The target is a DUF1659 domain-containing protein from Peptococcus simiae. Its binding site combines one face of a helix with neighbouring strands and loops, and the binder is a nanobody.

Target sequence: MALTLKSKRLRVAMNVGEDAKGKKRIRSRSFANINFDANESQLHSACTAVASLLTGSPDEFSLVTENVLTAG

Starting nanobody: QVQLQESGGGLVQPGGSLRLSCAASGLTSSDYLFGWFRQAPGKEREFVAMINDPLRLIDYADSVKGRFTISRDNGKNTVYLQMDSLKPEDTAVYYCAALRVFRTGIGGYRVEYSWGQGTQVTVSS

Predicted structure:
Amino acid sequence: MALTLKSKRLRVAMNVGEDAKGKKRIRSRSFANINFDANESQLHSACTAVASLLTGSPDEFSLVTENVLTAG
Amino acid sequence: QVQLQESGGGLVQPGGSLRLSCAASGLTSSDYLFGWFRQAPGKEREFVAMINDPLRLIDYADSVKGRFTISRDNGKNTVYLQMDSLKPEDTAVYYCAALRVFRTGIGGYRVEYSWGQGTQVTVSS
Repeated sequence: MALTLKSKRLRVAMNVGEDAKGKKRIRSRSFANINFDANESQLHSACTAVASLLTGSPDEFSLVTENVLTAG
Repeated sequence: QVQLQESGGGLVQPGGSLRLSCAASGLTSSDYLFGWFRQAPGKEREFVAMINDPLRLIDYADSVKGRFTISRDNGKNTVYLQMDSLKPEDTAVYYCAALRVFRTGIGGYRVEYSWGQGTQVTVSS
């Protein structure tokens, strides 16, 4: 059995304040089809730079991968 | 040091188009994230668009999505902002920025911004 990487998607979630009821508001930016060659350090640095451009404060950075399972 | 020079601003009628350029020099790596920002008189500088070409990251402010396109020239270290369907509210000084992230020895990160001088875009009849 083998996992073959099909895609990577990067998510930057920002806390942008609270609504009228005091509930935390999260606004996310997602980036599909990012370069497979990027290592974790490069991905985190990119998220850090992106967060510095956006309103609010960083809530969470996520890497989502899709893999195909094959008999291998 | 990274140096950025914007050009391509001007006066244009509503519905018109302009293409801004940002010529970059002094780049020390390929990991820079480039952004366009704008500042209208009496308002705070606001994010417009960003690109990190090696990672294929592109995003836009909601107010310009679908009308503006950011791109980068492979051979010239130049970042572009194509602005279509321009509106009077797009009137501002537009700034290019280059961002580089450093890890600090105290467990954090520092984002270093390098800014251009700005180019004026005026959308008026």

Residues are numbered sequentially along each chain, not by an antibody scheme. Every structure and binding effect here is predicted by computer rather than measured in a laboratory. Each round makes substitutions in the reference, the best design so far, and is compared with it.

What does L57F do in CDR2? The variant is predicted to bind far worse. The binder's Leu57 rests against target Leu10, Phe31 and Ile34, whereas the phenylalanine variant cannot be placed reliably. Both side chains are hydrophobic, so the rigid ring's size or shape is the likely problem.

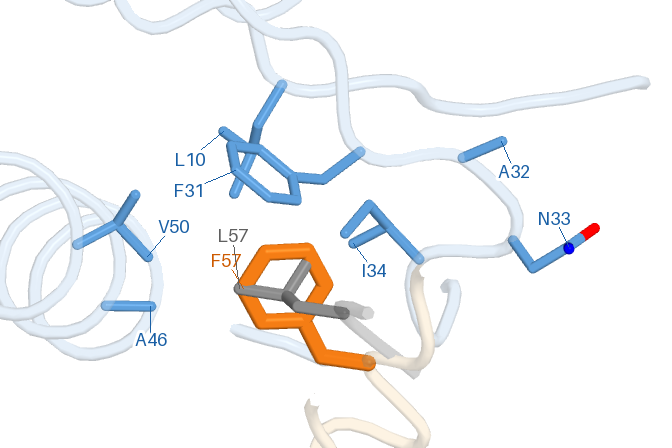
L57F near target Leu10, Phe31 and Ile34, with the old side chain gray, the new one orange and target residues blue. In every panel, a dashed line is a polar contact in that particular model; the text follows the consensus of the predictions, so the two can differ.

How do L33R, L55F and R103E, one in each CDR, fare together? They rank far worse. In the reference, binder Leu33 touches target Ala49, binder Leu55 touches target Ala38, and binder Arg103 has no lasting partner. The variant has no dependable pose. Charge or bulk beside those alanines may be unwelcome, but the effects cannot be separated.

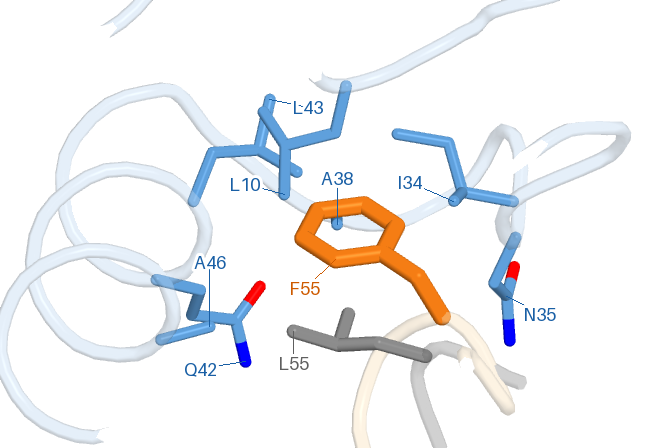
L55F laid onto the earlier pose, near target Ile34, Ala38 and Leu43.

What follows from R56K in CDR2? Predicted binding is about the same. The binder's Arg56 hydrogen-bonds to the backbone of target Asn33, while lysine keeps the positive charge but only grazes that loop. The bond appears dispensable.

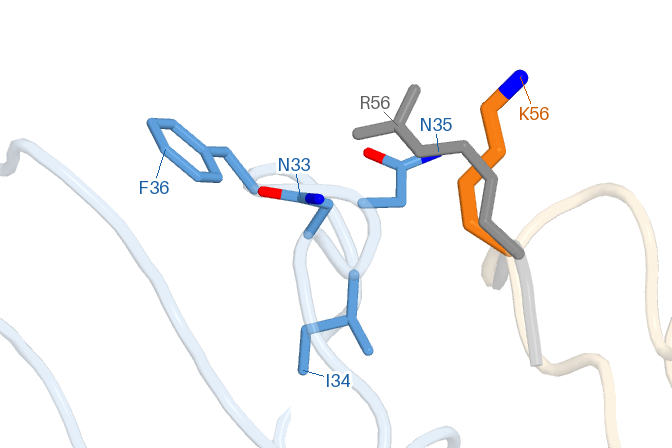
R56K beside target Asn33, Ile34, Asn35 and Phe36.

Does Y109S in CDR3 make a difference? The ranking hardly moves. The binder's tyrosine lies against target His44, and the much smaller serine just brushes target Thr48, suggesting that the ring contributes little.

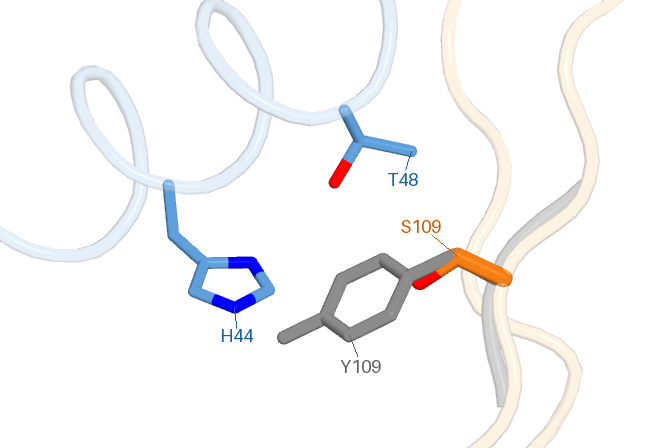
Y109S with target His44 and Thr48.

How does L99V, also in CDR3, compare? It matches the reference in silico. Valine keeps leucine's contact with target Leu53 and adds target Ala49. Binder Arg103 gains hydrogen bonds to target His44 and Ser45, but binder Leu55, Tyr109 and Val111 lose contacts, so the changes may cancel.

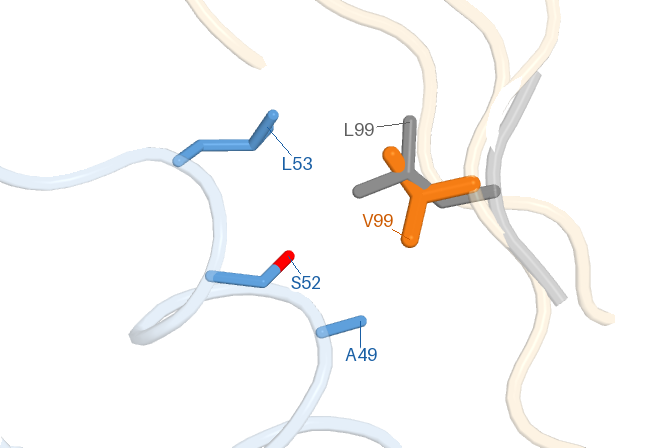
L99V near target Ala49, Ser52 and Leu53.

What about M50V in CDR2? It is expected to be a comparable binder. Methionine reaches target Phe31, Val50 and Leu53, while the shorter valine retains only Leu53. Binder Leu57 exchanges target Leu10 for target Val50, perhaps compensating. The starting design is still the reference.

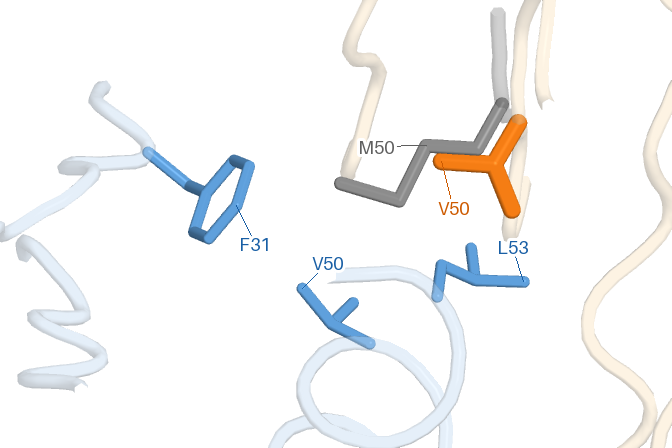
M50V facing target Phe31, Val50 and Leu53.

What happens with D59W in CDR2? The variant is predicted to bind better and becomes the reference. The binder's Asp59 touches target Phe31 and forms a salt bridge with target Arg29. Tryptophan gives up the charge pairing, stays against both residues and extends to target Val50, Leu53 and Leu54. Covering this hydrophobic patch between strand and helix probably outweighs the salt bridge and the contacts that binder Met50 and Leu57 surrender.

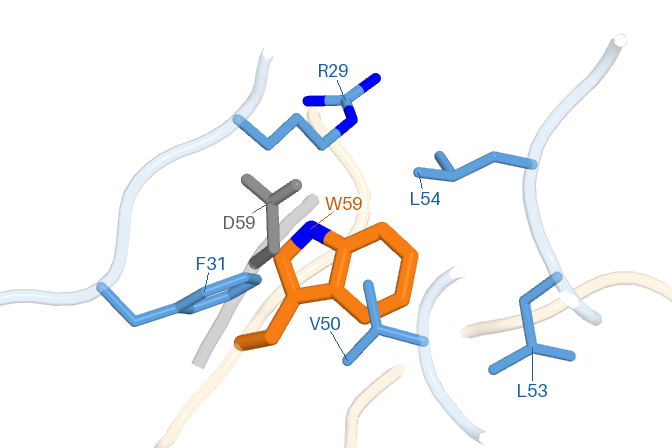
D59W among target Arg29, Phe31, Val50, Leu53 and Leu54.

How does L55V in the same loop fare? It outperforms the reference in silico and is carried forward. Like leucine, valine makes a backbone hydrogen bond with target Asn35 and touches target Gln42 and Leu43, but it trades target Ala38 for Ile34 and Ala46. Binder Met50, Pro54 and Leu57 also gain helix contacts, suggesting that the compact side chain lets CDR2 settle more snugly.

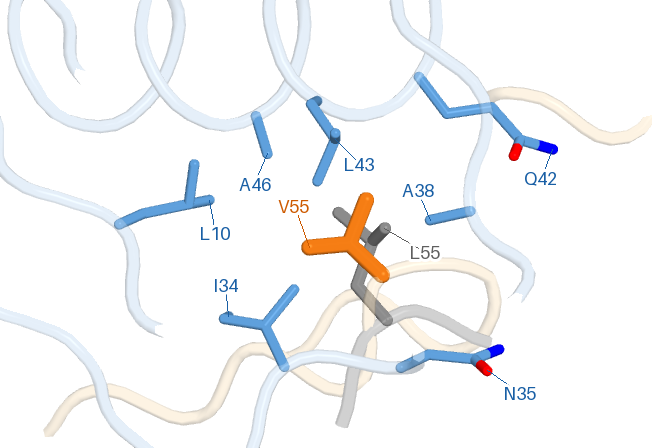
L55V near target Ile34, Asn35, Ala38, Gln42, Leu43 and Ala46.

What is the effect of R56L? The design ranks worse. Leucine preserves arginine's contact with target Asn35 but cannot hydrogen-bond to target Asn33, and binder Leu33 loses target Ala46. Since lysine drops the same bond without penalty in an earlier round, the cost may lie in putting a greasy side chain beside a polar loop.

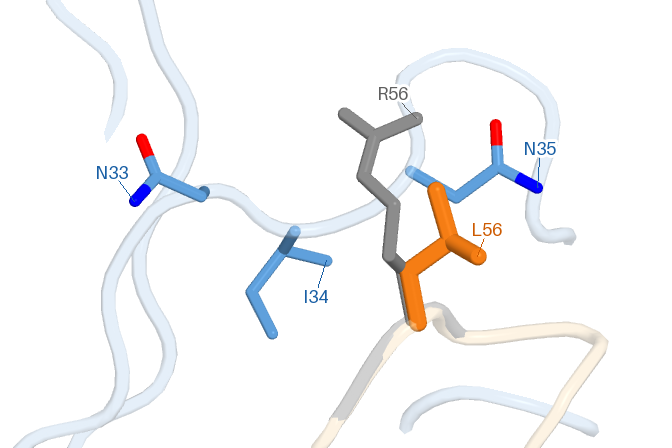
R56L beside target Asn33, Ile34 and Asn35.

Does P54I in CDR2 change the prediction? It ranks about level and is not kept. Isoleucine, like proline, touches target Gln42 and bonds through its backbone to target Asn35, so proline's rigid ring seems unnecessary. Next door, binder Val55 swaps target Ile34 for Ala38.

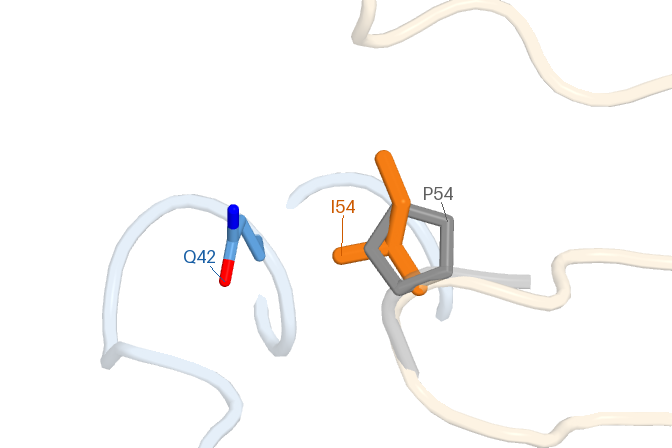
P54I next to target Gln42.

What comes of combining R56Y with V101Y and V111P in CDR3? The result is expected to be a far weaker binder. Binder Tyr56 lacks arginine's bond to target Asn33. Binder Tyr101 gives up valine's contact with target Ser45 and bonds to the backbone of target Ala49. Binder Pro111 only skims target Ser52, where valine sits against both it and Thr48. Binder Leu33 also leaves the helix. A poorer helix fit is plausible, though no single substitution can be blamed.

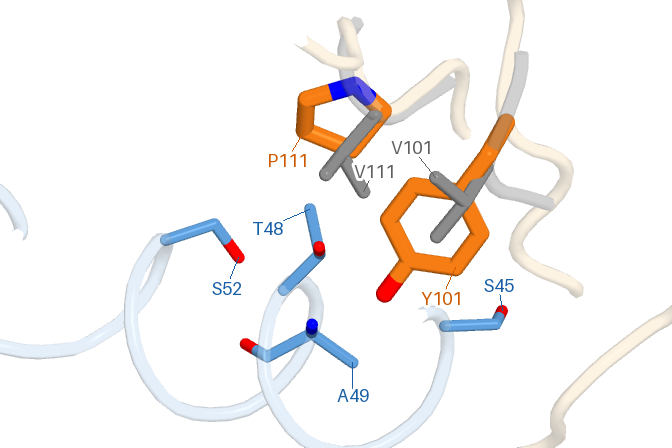
V101Y and V111P along target Ser45, Thr48, Ala49 and Ser52.

What does F102Y in CDR3 do? Predicted binding is essentially unchanged. Neither ring holds a steady contact with the target, so the added hydroxyl has no evident partner there.

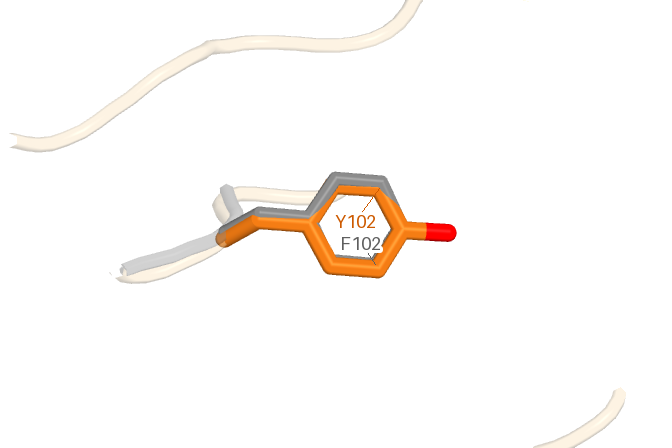
F102Y, with no target residue close enough to draw.

How does a round of W59M, Y109H and Y113F turn out? It underperforms by a wide margin in silico, and the pose shifts. Methionine touches target Leu10 and Phe31 but abandons the rest of tryptophan's patch. In CDR3, His109 scarcely reaches target His44, and Phe113, lacking the hydroxyl that bonds to target Ser52, leans on target Leu53. Losing tryptophan probably matters, but this round does not isolate it.

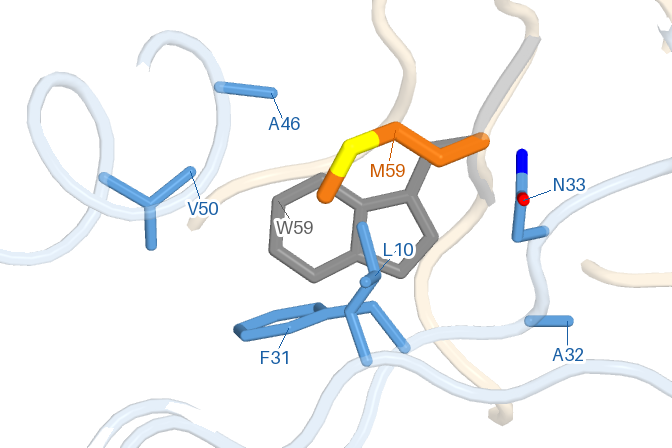
W59M near target Leu10, Phe31 and Val50, with the old binder laid onto the new pose.

And P54N, L57R and L99W together? This variant is predicted to bind far worse and adopts a different pose. Binder Asn54 loses proline's contacts with target Asn35 and Gln42. Binder Arg57 leaves leucine's hydrophobic partners, target Phe31 and Val50, and bonds to the backbone of target Leu54 and Gly56. Binder Trp99 engages target Ser45 and Ala49, where leucine makes only glancing contact. New hydrogen bonds apparently do not repay the loss of the original arrangement.

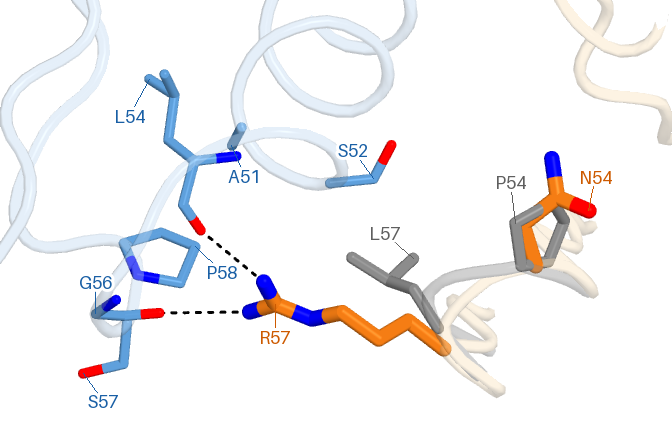
L57R and P54N with target Ser52, Leu54 and Gly56, the old binder laid onto the new pose.

Where do R56G, W59D and Y113F leave the design? It ranks far worse, with a shifted pose. Binder Gly56 has no side chain to bond to target Asn33, and binder Phe113 loses the bond to target Ser52. Binder Asp59 restores the salt bridge to target Arg29 but no longer reaches target Val50, Leu53 or Leu54. This fits the earlier preference for tryptophan, although the other substitutions may contribute.

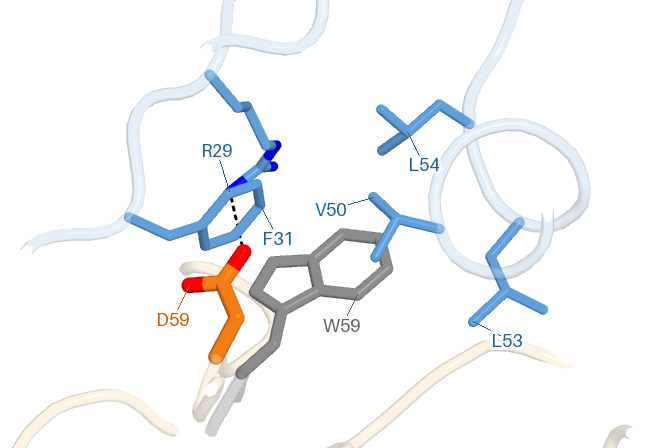
W59D among target Arg29, Phe31, Val50, Leu53 and Leu54.

What does V101F do on its own? It underperforms heavily in silico. Phenylalanine keeps valine's contacts with target Ser45 and Thr48 and adds target Ala49. However, binder Leu33 loses target Ala46 and Ala49, and binder Val111 loses target Ser52. The ring may wedge its neighbours off the helix, which would also fit the round containing V101Y.

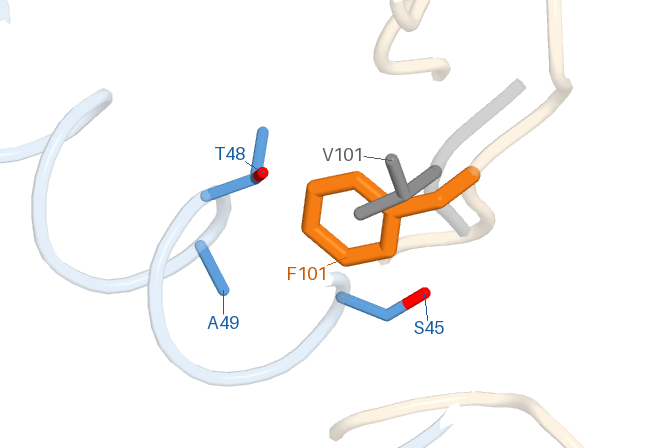
V101F against target Ser45, Thr48 and Ala49.

How do P54I, R56H and I58Y perform together in CDR2? The variant is expected to be a stronger binder and becomes the reference. Binder Ile54 keeps proline's contacts, binder His56 stays against target Asn35 without the bond to Asn33, and binder Tyr58, like isoleucine, merely brushes target Phe31. Binder Val55 trades target Ile34 for Ala38, binder Tyr113 gains target Leu53, and binder Met50 loses target Ala49. These contacts do not clearly explain the gain. P54I alone is neutral, and the credit stays with the combination.

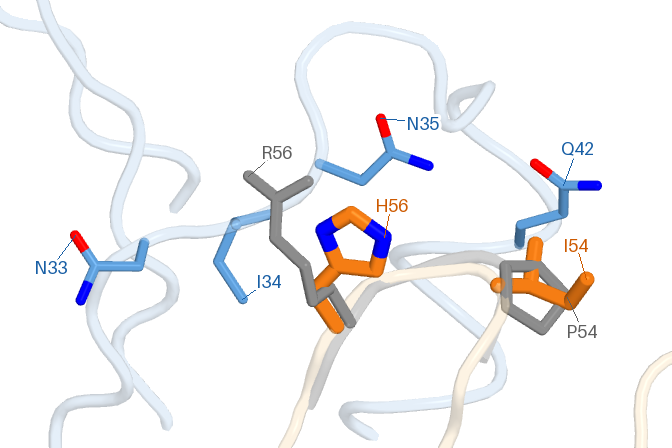
R56H and P54I with target Asn33, Ile34, Asn35 and Gln42.

How does F102Y behave in this new reference? Again it ranks about the same. Neither side chain steadily engages the target, and an added contact between binder Val101 and target Ala49 brings no clear benefit.

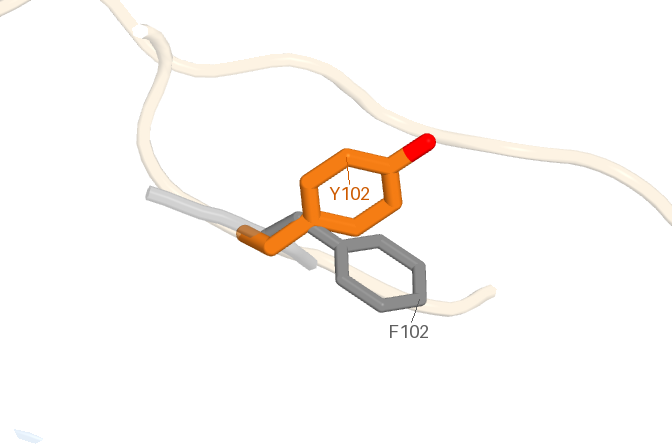
F102Y, with no target residue within drawing range.

What about G108P in CDR3? It performs on a par with the reference in silico and is not adopted. Proline restricts the backbone far more than glycine, but neither has a lasting target contact. Binder Val101 again picks up target Ala49.

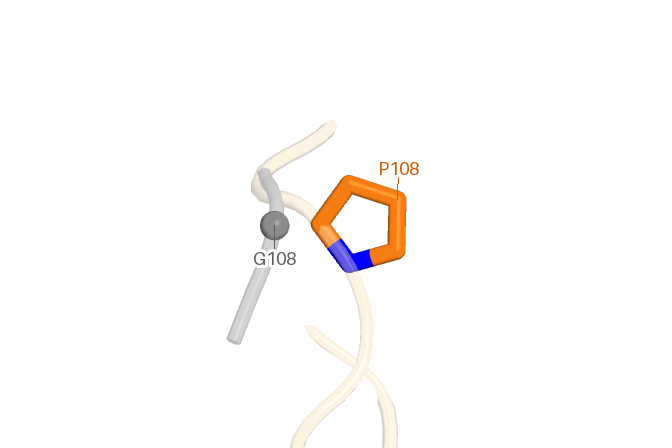
G108P, with no target residue near enough to show.

The best design overall carries P54I, L55V, R56H, I58Y and D59W, all in CDR2. It is predicted to bind far better than the start, and its interface is modelled with confidence.

Final nanobody: QVQLQESGGGLVQPGGSLRLSCAASGLTSSDYLFGWFRQAPGKEREFVAMINDIVHLYWYADSVKGRFTISRDNGKNTVYLQMDSLKPEDTAVYYCAALRVFRTGIGGYRVEYSWGQGTQVTVSS

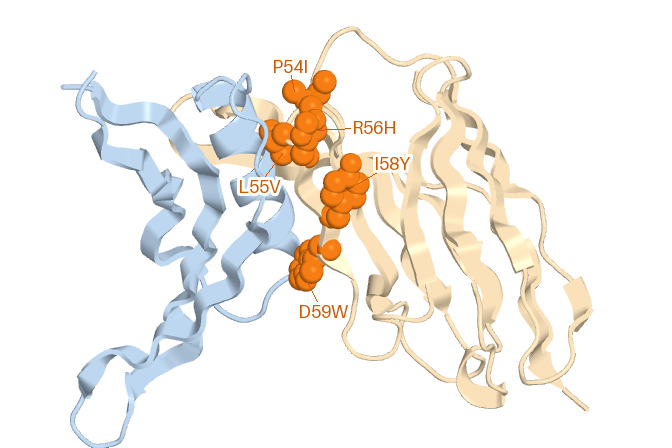
The whole final complex, with the target pale blue, the binder pale orange and side chains that differ from the start as orange spheres.

The predictions favor a binder that covers the target's hydrophobic patch at Phe31, Val50, Leu53 and Leu54. On the binder, that means a broad aromatic Trp59 and an aliphatic Leu57, with Met50 and framework Phe37 and Phe47 gathered around target Leu53. They also favor a compact Val55 in the binder, backbone hydrogen bonds from positions 54 and 55 to target Asn35, and probably a polar side chain at 56. Along the target helix, the binder's small Val101 works alongside its Leu33, Val111 and Tyr113, which bonds to target Ser52, though these last three are never changed alone. Binder positions 102, 108 and 109 tolerate the single substitutions tried.

The clearest things to avoid in the binder are phenylalanine at 57 or 101, leucine at 56, and giving up hydrophobic coverage at 59 for a salt bridge. In these models, a larger side chain helps where it has a broad patch to cover, and can be costly where the fit already seems close.